The surface this binder covers is mostly helical, with aromatic and aliphatic side chains in the middle and charged and polar ones around the edge. It belongs to an HPt domain-containing protein from Flavobacteriales, and our sequence may be just one domain of that protein.

Here is the target: MEMHPRFDQYDAIFGDDPQAYQEFLEALEATLIKSKRNLLEAAAAQDWNVISATRHSLKPTMTLLGAEPVNDLLHQWRPSMSALDPSALDAMLSLVLDAIADKKAKTA

And here is the starting binder, a nanobody: EVQLVESGGGLVQAGGSLRLFCAASGFTLSDAAIAWLRQAPGKRREWVALIDPGGFTLYADSVKDRFTISRDNAKNTVSLQMNSLKPEDTAIYFCARPISRRSALWGQGTQVTVSS

Predicted starting complex, target first:
């Protein structure tokens, strides 16, 4: 599966200010790491309230980044669906985090 | 005509609070990420906060837990509640919204001055 996250709206705001961009990207990265951990822990505990809240919180950001496969996967993380796939979520969010790390390196 | 206008700045004593507003005319704020940045005299501009269209918020470490960014789509505004203000928060505050892949619209800024 290939995902090519885009940074268009962030480039528009921060593109002329690499240090501000770095500060923003570090904050985004830290928050997504926490969200990934929360989702994986919630999946193991079958904590549907945390899954639903975190899915709702992530959806617009994943859309802005062009990471719709994450949204598609999390759409299936509901009590009415019989399969959670934590390994797929871990892999997809890790690809988004890798793209953020690469963007940080390129804007430094 | 499209524009962003910041307001709500002023002089306040350390420990005080201010609420800034970013208002749009001629276009909608609800479908874009909105950021606040600030620039103190002689300093580089720094990022303060960002809110995305779904309400996901991020803050710079220097303002985390003191500032809250929020969006009011009915009023077509974004606001920044600033509590526990410090002299180092003194700056011109700007809001920014993307308008293309490579450019953003900025307001003219609103001055915040925090006296000790």
């Amino acid at each position: 599966m290939e995902m090519h996250p885009r940074f268009d709206q962030y480039d528009a705001i921060f593109g002329d200010d690499p240090q501000a961009y770095q500060e923003f990207l570090e904050a985004l990265e830290a928050t997504l790491i926490k969200s990934k951990r929360n989702l994986l822990e919630a999946a193991a505990a079958q904590d549907w309230n945390v899954i639903s809240a975190t899915r709702h919180s992530l959806k617009p950001t994943m859309t802005l980044l062009g990471a719709e496969p994450v949204n598609d996967l999390l759409h299936q993380w509901r009590p009415s669906m019989s399969a959670l796939d934590p390994s797929a979520l871990d892999a997809m969010l890790s690809l988004v985090l890798d793209a953020i790390a690469d963007k940080k390196a390129k804007t430094a | 005509e499209v524009q962003l206008v910041e307001s709500g700045g002023g002089l306040v004593q350390a420990g005080g609070s201010l609420r800034l507003f970013c208002a749009a005319s001629g276009f909608t704020l609800s479908d874009a990420a909105i950021a606040w940045l600030r620039q103190a005299p002689g300093k580089r501009r720094e990022w303060v906060a960002l809110i995305d269209p779904g309400g996901f918020t991020l803050y710079a470490d220097s303002v985390k837990d003191r500032f809250t960014i929020s969006r009011d789509n009915a009023k077509n505004t974004v606001s920044l509640q600033m509590n526990s203000l410090k002299p180092e928060d003194t700056a011109i505050y700007f809001c920014a919204r993307p308008i293309s892949r490579r450019s953003a619209l900025w307001g003219q800024g609103t001055q915040v001055t925090v006296s000790s």

Nanobody residues are numbered sequentially along the chain, without an antibody numbering scheme. Every structure and binding outcome we discuss is a computational prediction, not a measurement.

At the start, the binder's CDR3 lies over target D8, Q9, A12 and I13, while CDR2 reaches from Y10 and F24 across to T61. The framework joins in: binder W47 rests against target F14 and F24, and binder R45 forms a salt bridge with target D17. We compare each variant with the working design, the best one so far.

## A104Y

Predicted binding strength for the A104Y variant is far lower than for the working design. This CDR3 alanine sits against target A12 and I13, and with tyrosine the complex cannot be modelled reliably. A likely reason is that a site suited to a methyl group has no room for a ring.

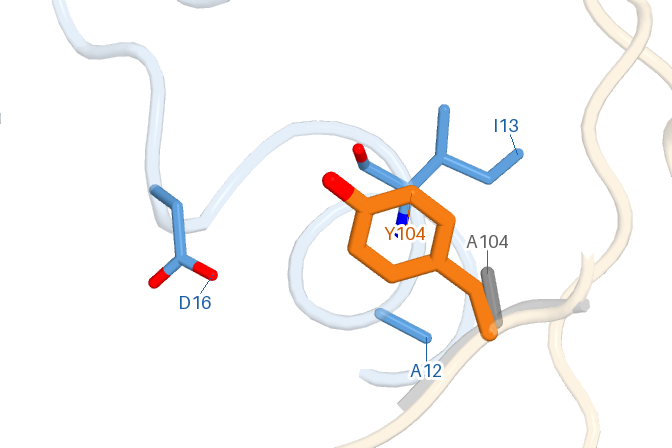
A104Y laid onto the earlier pose near target A12, I13 and D16, with the old side chain gray, the new one orange and target residues blue. Dashes in these pictures mark polar contacts in a single prediction; the discussion ignores those that don't recur across predictions.

## G54A

Versus the working design, the G54A variant is predicted to be the weaker binder. The CDR2 glycine only grazes target P60, whereas alanine presses against it. That added contact doesn't explain the loss; perhaps the loop needs backbone angles that glycine adopts most easily.

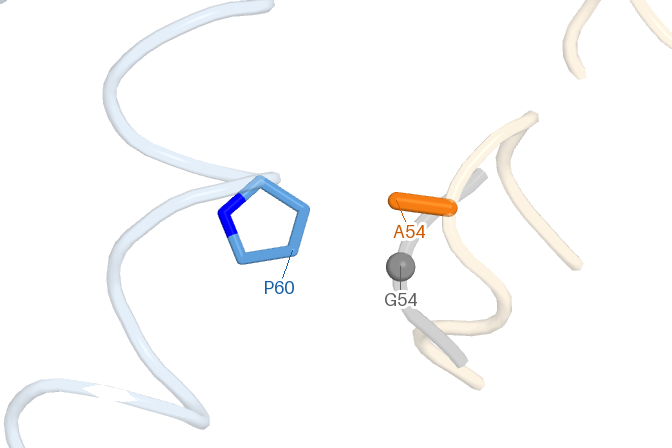
G54A beside target P60.

## P98K and R102Y

If we make P98K and R102Y, both in CDR3, predicted binding is much worse. Proline lies against target Q9 and I13; lysine leaves I13 and forms a salt bridge with D8. Tyrosine finds no lasting contact, where arginine brushed target A12. Further away, binder L37 loses target F14, R45 loses D17, and R101 stops packing against D8. One new salt bridge apparently cannot offset all that, though we can't apportion the blame.

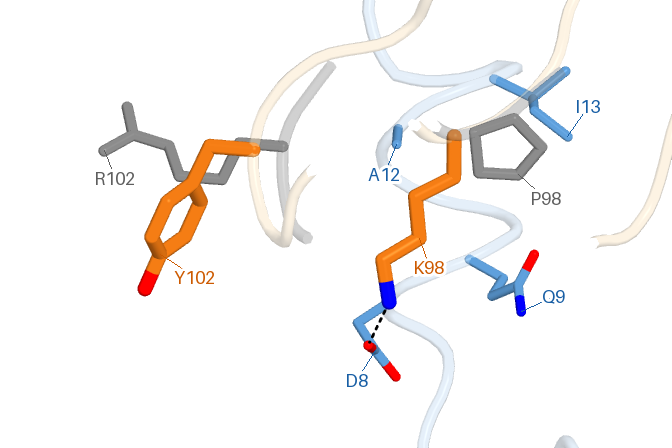
P98K and R102Y near target D8, Q9, A12 and I13.

## A96F and R101K

With A96F and R101K, the binder is expected to bind far less tightly. In CDR3, A96 just reaches target I13 and R101 pairs with target D8. The variant has no dependable placement on the target. Crowding by phenylalanine is plausible, but this pair alone cannot establish it.

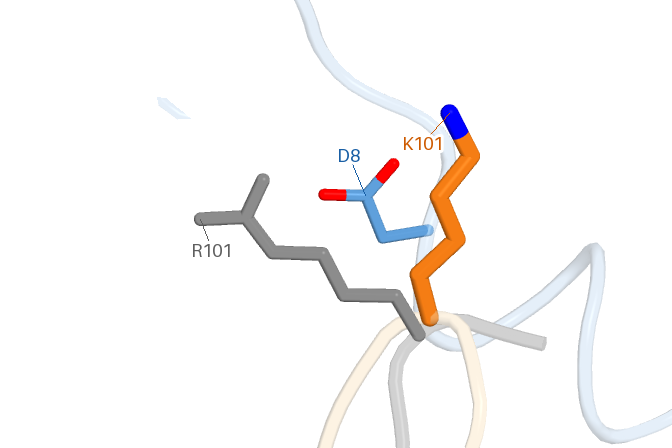
The R101K substitution beside target D8.

## A33E and P98A

Binding strength for the variant with A33E and P98A is predicted to be higher. In CDR1, A33 offers a backbone hydrogen bond to target Q9; glutamate instead hydrogen-bonds to Y10 and lies against Y10 and L64. Alanine at 98 keeps proline's contacts with target Q9 and I13, although binder A35 loses I13. Longer reach at 33 or a freer CDR3 backbone could be responsible. We carry both substitutions forward.

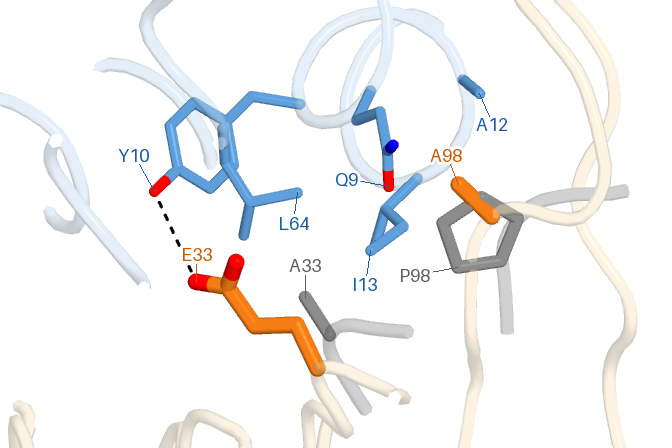
A33E and P98A among target Q9, Y10, A12, I13 and L64.

## R101K

Against this new working design, R101K is modelled as an equally good binder. Lysine leans on target D8 as arginine does, while coming near the like-charged R6. So the earlier paired loss more likely came from A96F. We keep arginine.

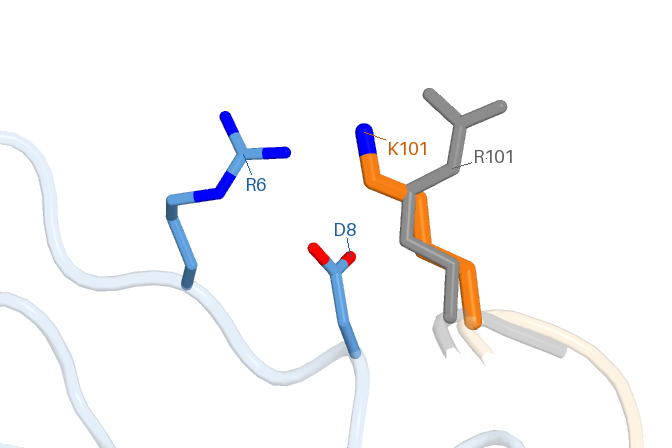
R101K near target R6 and D8.

## S103A

If S103A is made, the binder should bind about equally well, according to the prediction. Either side chain only skims target A12, so this CDR3 hydroxyl seems to contribute little. Serine stays.

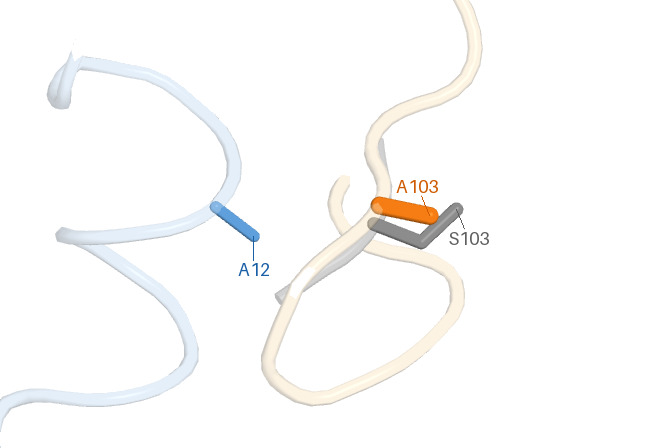
S103A beside target A12.

## E33V and S103R

With E33V and S103R, we expect binding to be about as tight. Valine gives up the hydrogen bond to target Y10, but restores the backbone bond to Q9 and nestles among Q9, Y10, I13 and L64. Arginine at 103 remains on the fringe of target A12. Elsewhere, binder A35 gains target I13 and L50 gains Y10, while D52 and P53 slip off P60 and R44 loses its hydrogen bond to Q19. The changes may simply cancel, and we adopt neither substitution.

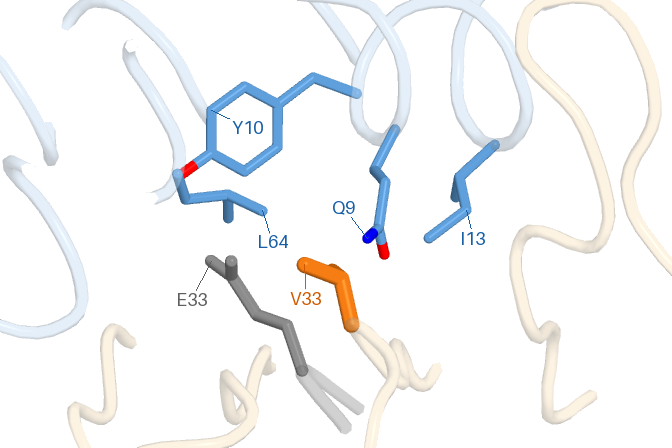
E33V among target Q9, Y10, I13 and L64.

## G54Y

Computed binding strength for the G54Y variant is lower than for the working design. Glycine skirts target H56 and P60, and tyrosine settles onto P60. Meanwhile, binder D52 loses its hydrogen bond to target T61, P53 loses P60, and F56 loses T31. As with alanine, adding a side chain here seems to sit badly with the loop.

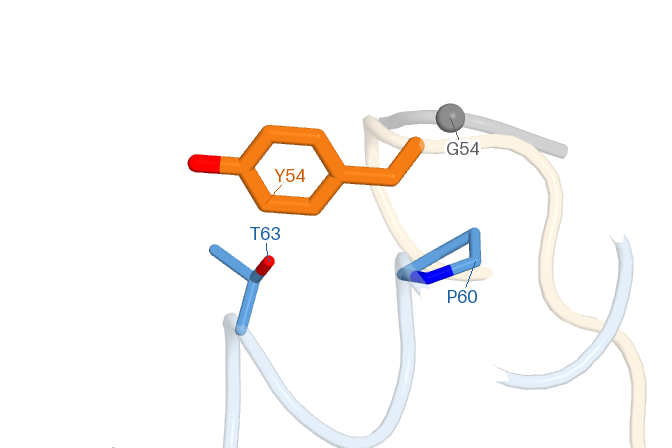
G54Y near target P60 and T63, with the old binder laid onto the new pose.

## D52Q

Versus the working design, D52Q is predicted to be a comparable binder. This CDR2 aspartate touches target P60 and hydrogen-bonds to T61. Glutamine leaves P60 but bonds to Y10 and to both the side chain and backbone of T61, while binder R44 loses its bond to target Q19. Extra hydrogen bonds may buy little when they replace bonds to water. We keep aspartate.

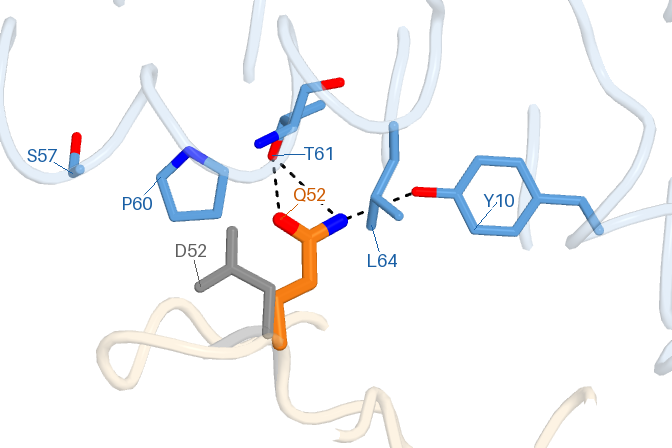
D52Q among target Y10, S57, P60, T61 and L64.

## L50M

If we make L50M, modelled binding is essentially unchanged. Leucine and methionine both rest on target F24 from this CDR2 position, so a more flexible chain of similar size seems to add nothing. The working design stands.

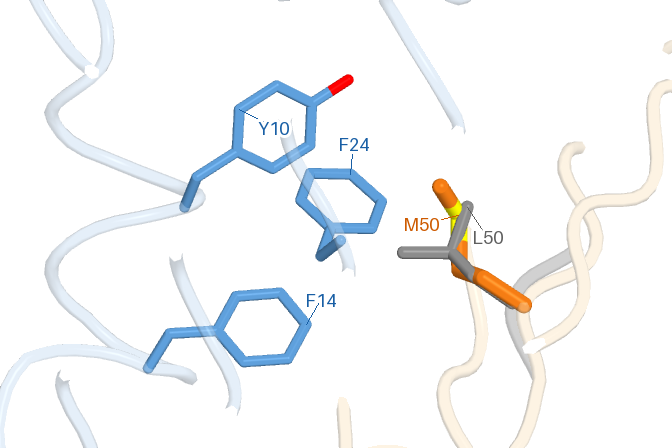
L50M facing target Y10, F14 and F24.

## D52Y and G54I

With D52Y and G54I, the binder is expected to bind much less tightly. These replace the aspartate that bonds to target T61 and the glycine beside H56 and P60, and no trustworthy complex emerges. The loss fits our other results at 54, but tyrosine's bulk could matter too.

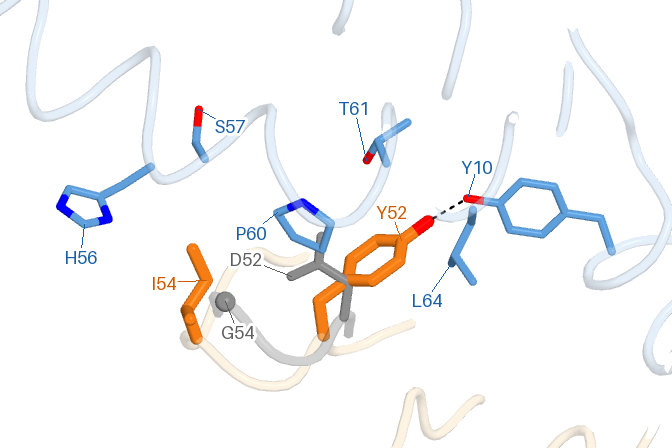
D52Y and G54I near target Y10, H56, S57, P60, T61 and L64.

## L58I and A104S

Binding strength for the variant with L58I and A104S is computed to be lower. In CDR2, leucine spans target F24, A27, L28 and T31; isoleucine, which branches nearer the backbone, misses T31. Serine at 104 trades contact with target I13 for a hydrogen bond to the backbone of A12. Both give up some packing, and either could account for the drop.

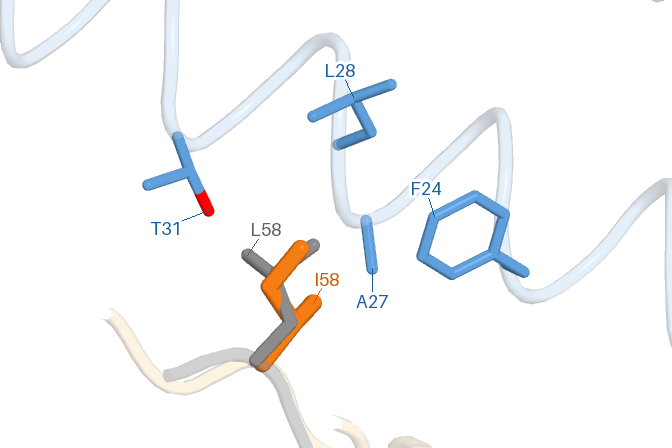
L58I against target F24, A27, L28 and T31.

## G54A and A96L

Compared with the working design, the variant with G54A and A96L is predicted to be a far weaker binder. The original residues lightly touch target H56 and P60, and I13, respectively, and the variant cannot be positioned with any certainty. G54A alone cost less in the starting design, which suggests that leucine adds to the damage. That echoes A96F.

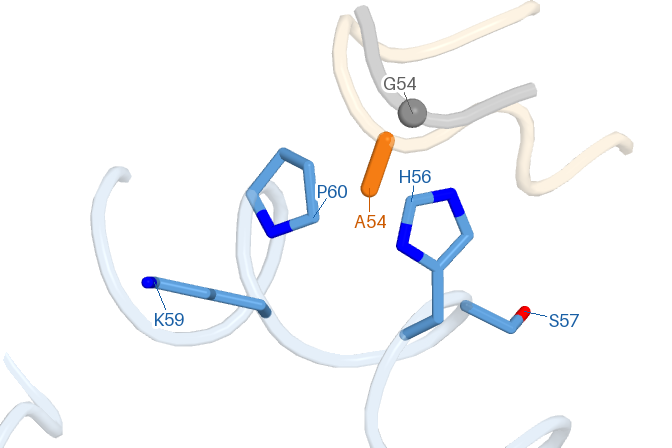
G54A laid onto the earlier pose near target H56, S57, K59 and P60.

## L50F

If L50F is made, the binder is predicted to bind better. Leucine contacts target F24, while phenylalanine reaches both F24 and Y10. Binder E33 loses Y10 and R44 loses its hydrogen bond to target Q19. A broad ring apparently fits this aromatic patch better than leucine or methionine does. L50F joins the working design.

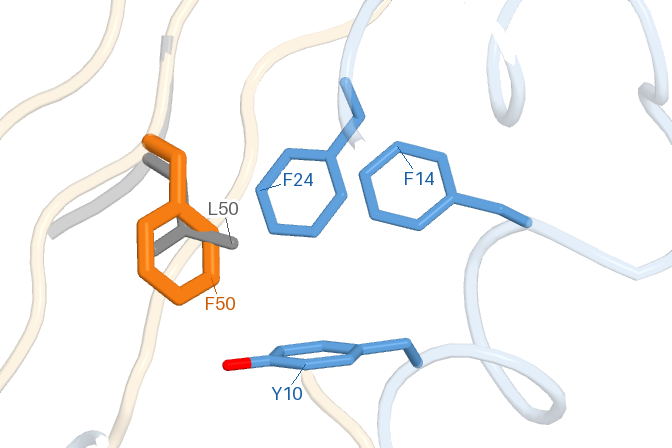
L50F facing target Y10, F14 and F24.

## F56I

With F56I, the binder is expected to bind more tightly. This CDR2 phenylalanine lies against target L28 and T31, whereas isoleucine meets S57. Binder P53 also takes over from D52 in packing against target P60. The smaller side chain may let the loop seat better, though the contacts don't clearly explain the gain. We carry F56I forward.

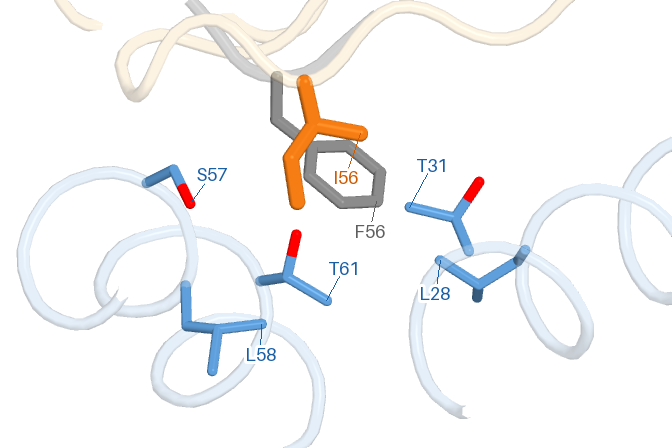
F56I among target L28, T31, S57, L58 and T61.

## A98T

Predicted binding strength for the A98T variant is level with the working design. Threonine keeps alanine's contacts with target Q9 and I13 and adds a hydrogen bond to Q9. Binder A104 gains target A12, and W106 gains I13. Why these additions bring no benefit is unclear, and alanine stays.

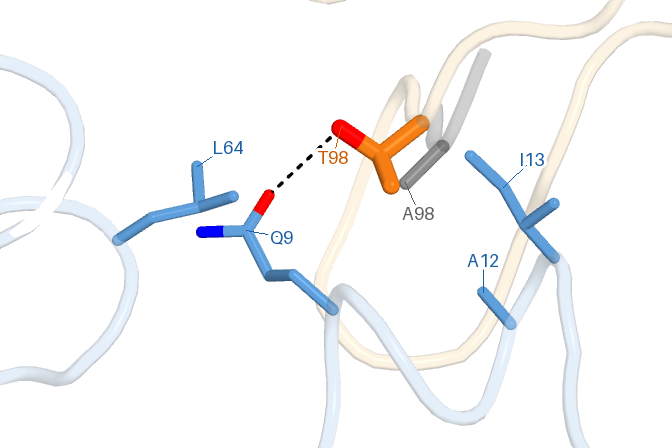
A98T near target Q9, A12, I13 and L64.

## R101P

Versus the working design, R101P is modelled as just as good a binder. Here arginine forms a salt bridge with target D8 but also sits near the positive R6. Proline removes both interactions and still touches D8, while binder A104 gains target A12. Perhaps attraction and repulsion were roughly balanced. We leave arginine in place.

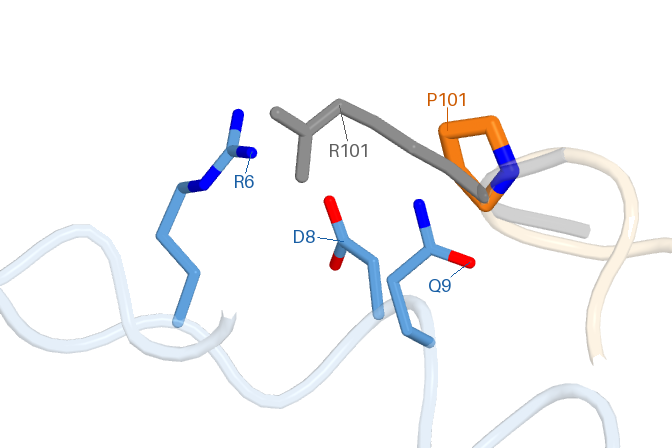
R101P near target R6, D8 and Q9.

## R101E

If we make R101E, predicted binding stays about the same. Glutamate still lies against target D8, now as a like charge, and the repulsion from R6 goes. With arginine, lysine, proline and glutamate all comparable, charge here seems to matter little. The working design is unchanged.

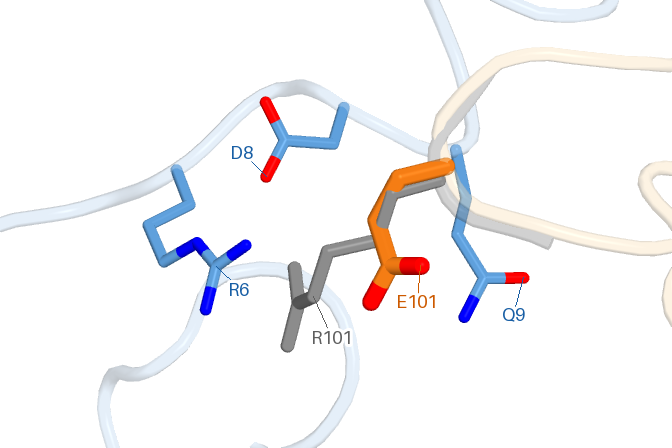
R101E near target R6, D8 and Q9.

## What this target wants

The best design overall carries A33E, L50F, F56I and P98A. It is predicted to bind far better than the starting nanobody, with a confidently modelled interface.

Its sequence is: EVQLVESGGGLVQAGGSLRLFCAASGFTLSDAEIAWLRQAPGKRREWVAFIDPGGITLYADSVKDRFTISRDNAKNTVSLQMNSLKPEDTAIYFCARAISRRSALWGQGTQVTVSS

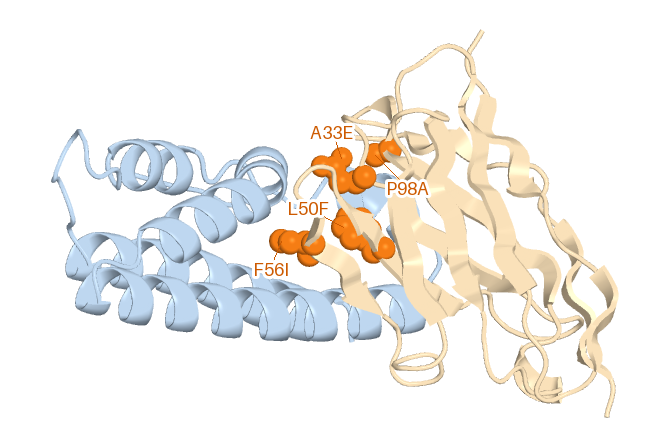
The final complex, with the target pale blue, the binder pale orange and side chains that differ from the start as orange spheres.

The predictions favor a hydrophobic center, with an aromatic ring at binder position 50 against target Y10 and F24, and leucine at 58 spanning F24 to T31. Binder L37 and W47 cover target F14, while R44 and R45 meet Q19 and D17, though we never vary these framework residues.

In CDR2, the models prefer glycine at 54 and isoleucine over phenylalanine at 56, and accept aspartate or glutamine at 52 to hydrogen-bond with target T61. Around target I13, they favor small side chains: alanine at 96 and 104, and alanine or threonine at 98. Position 33 appears to accept glutamate or valine against target L64, while 101 and 103 are permissive.

What the predictions warn against is a side chain at 54, bulk at 104 and probably at 96, and trading away packing for a single new hydrogen bond or salt bridge.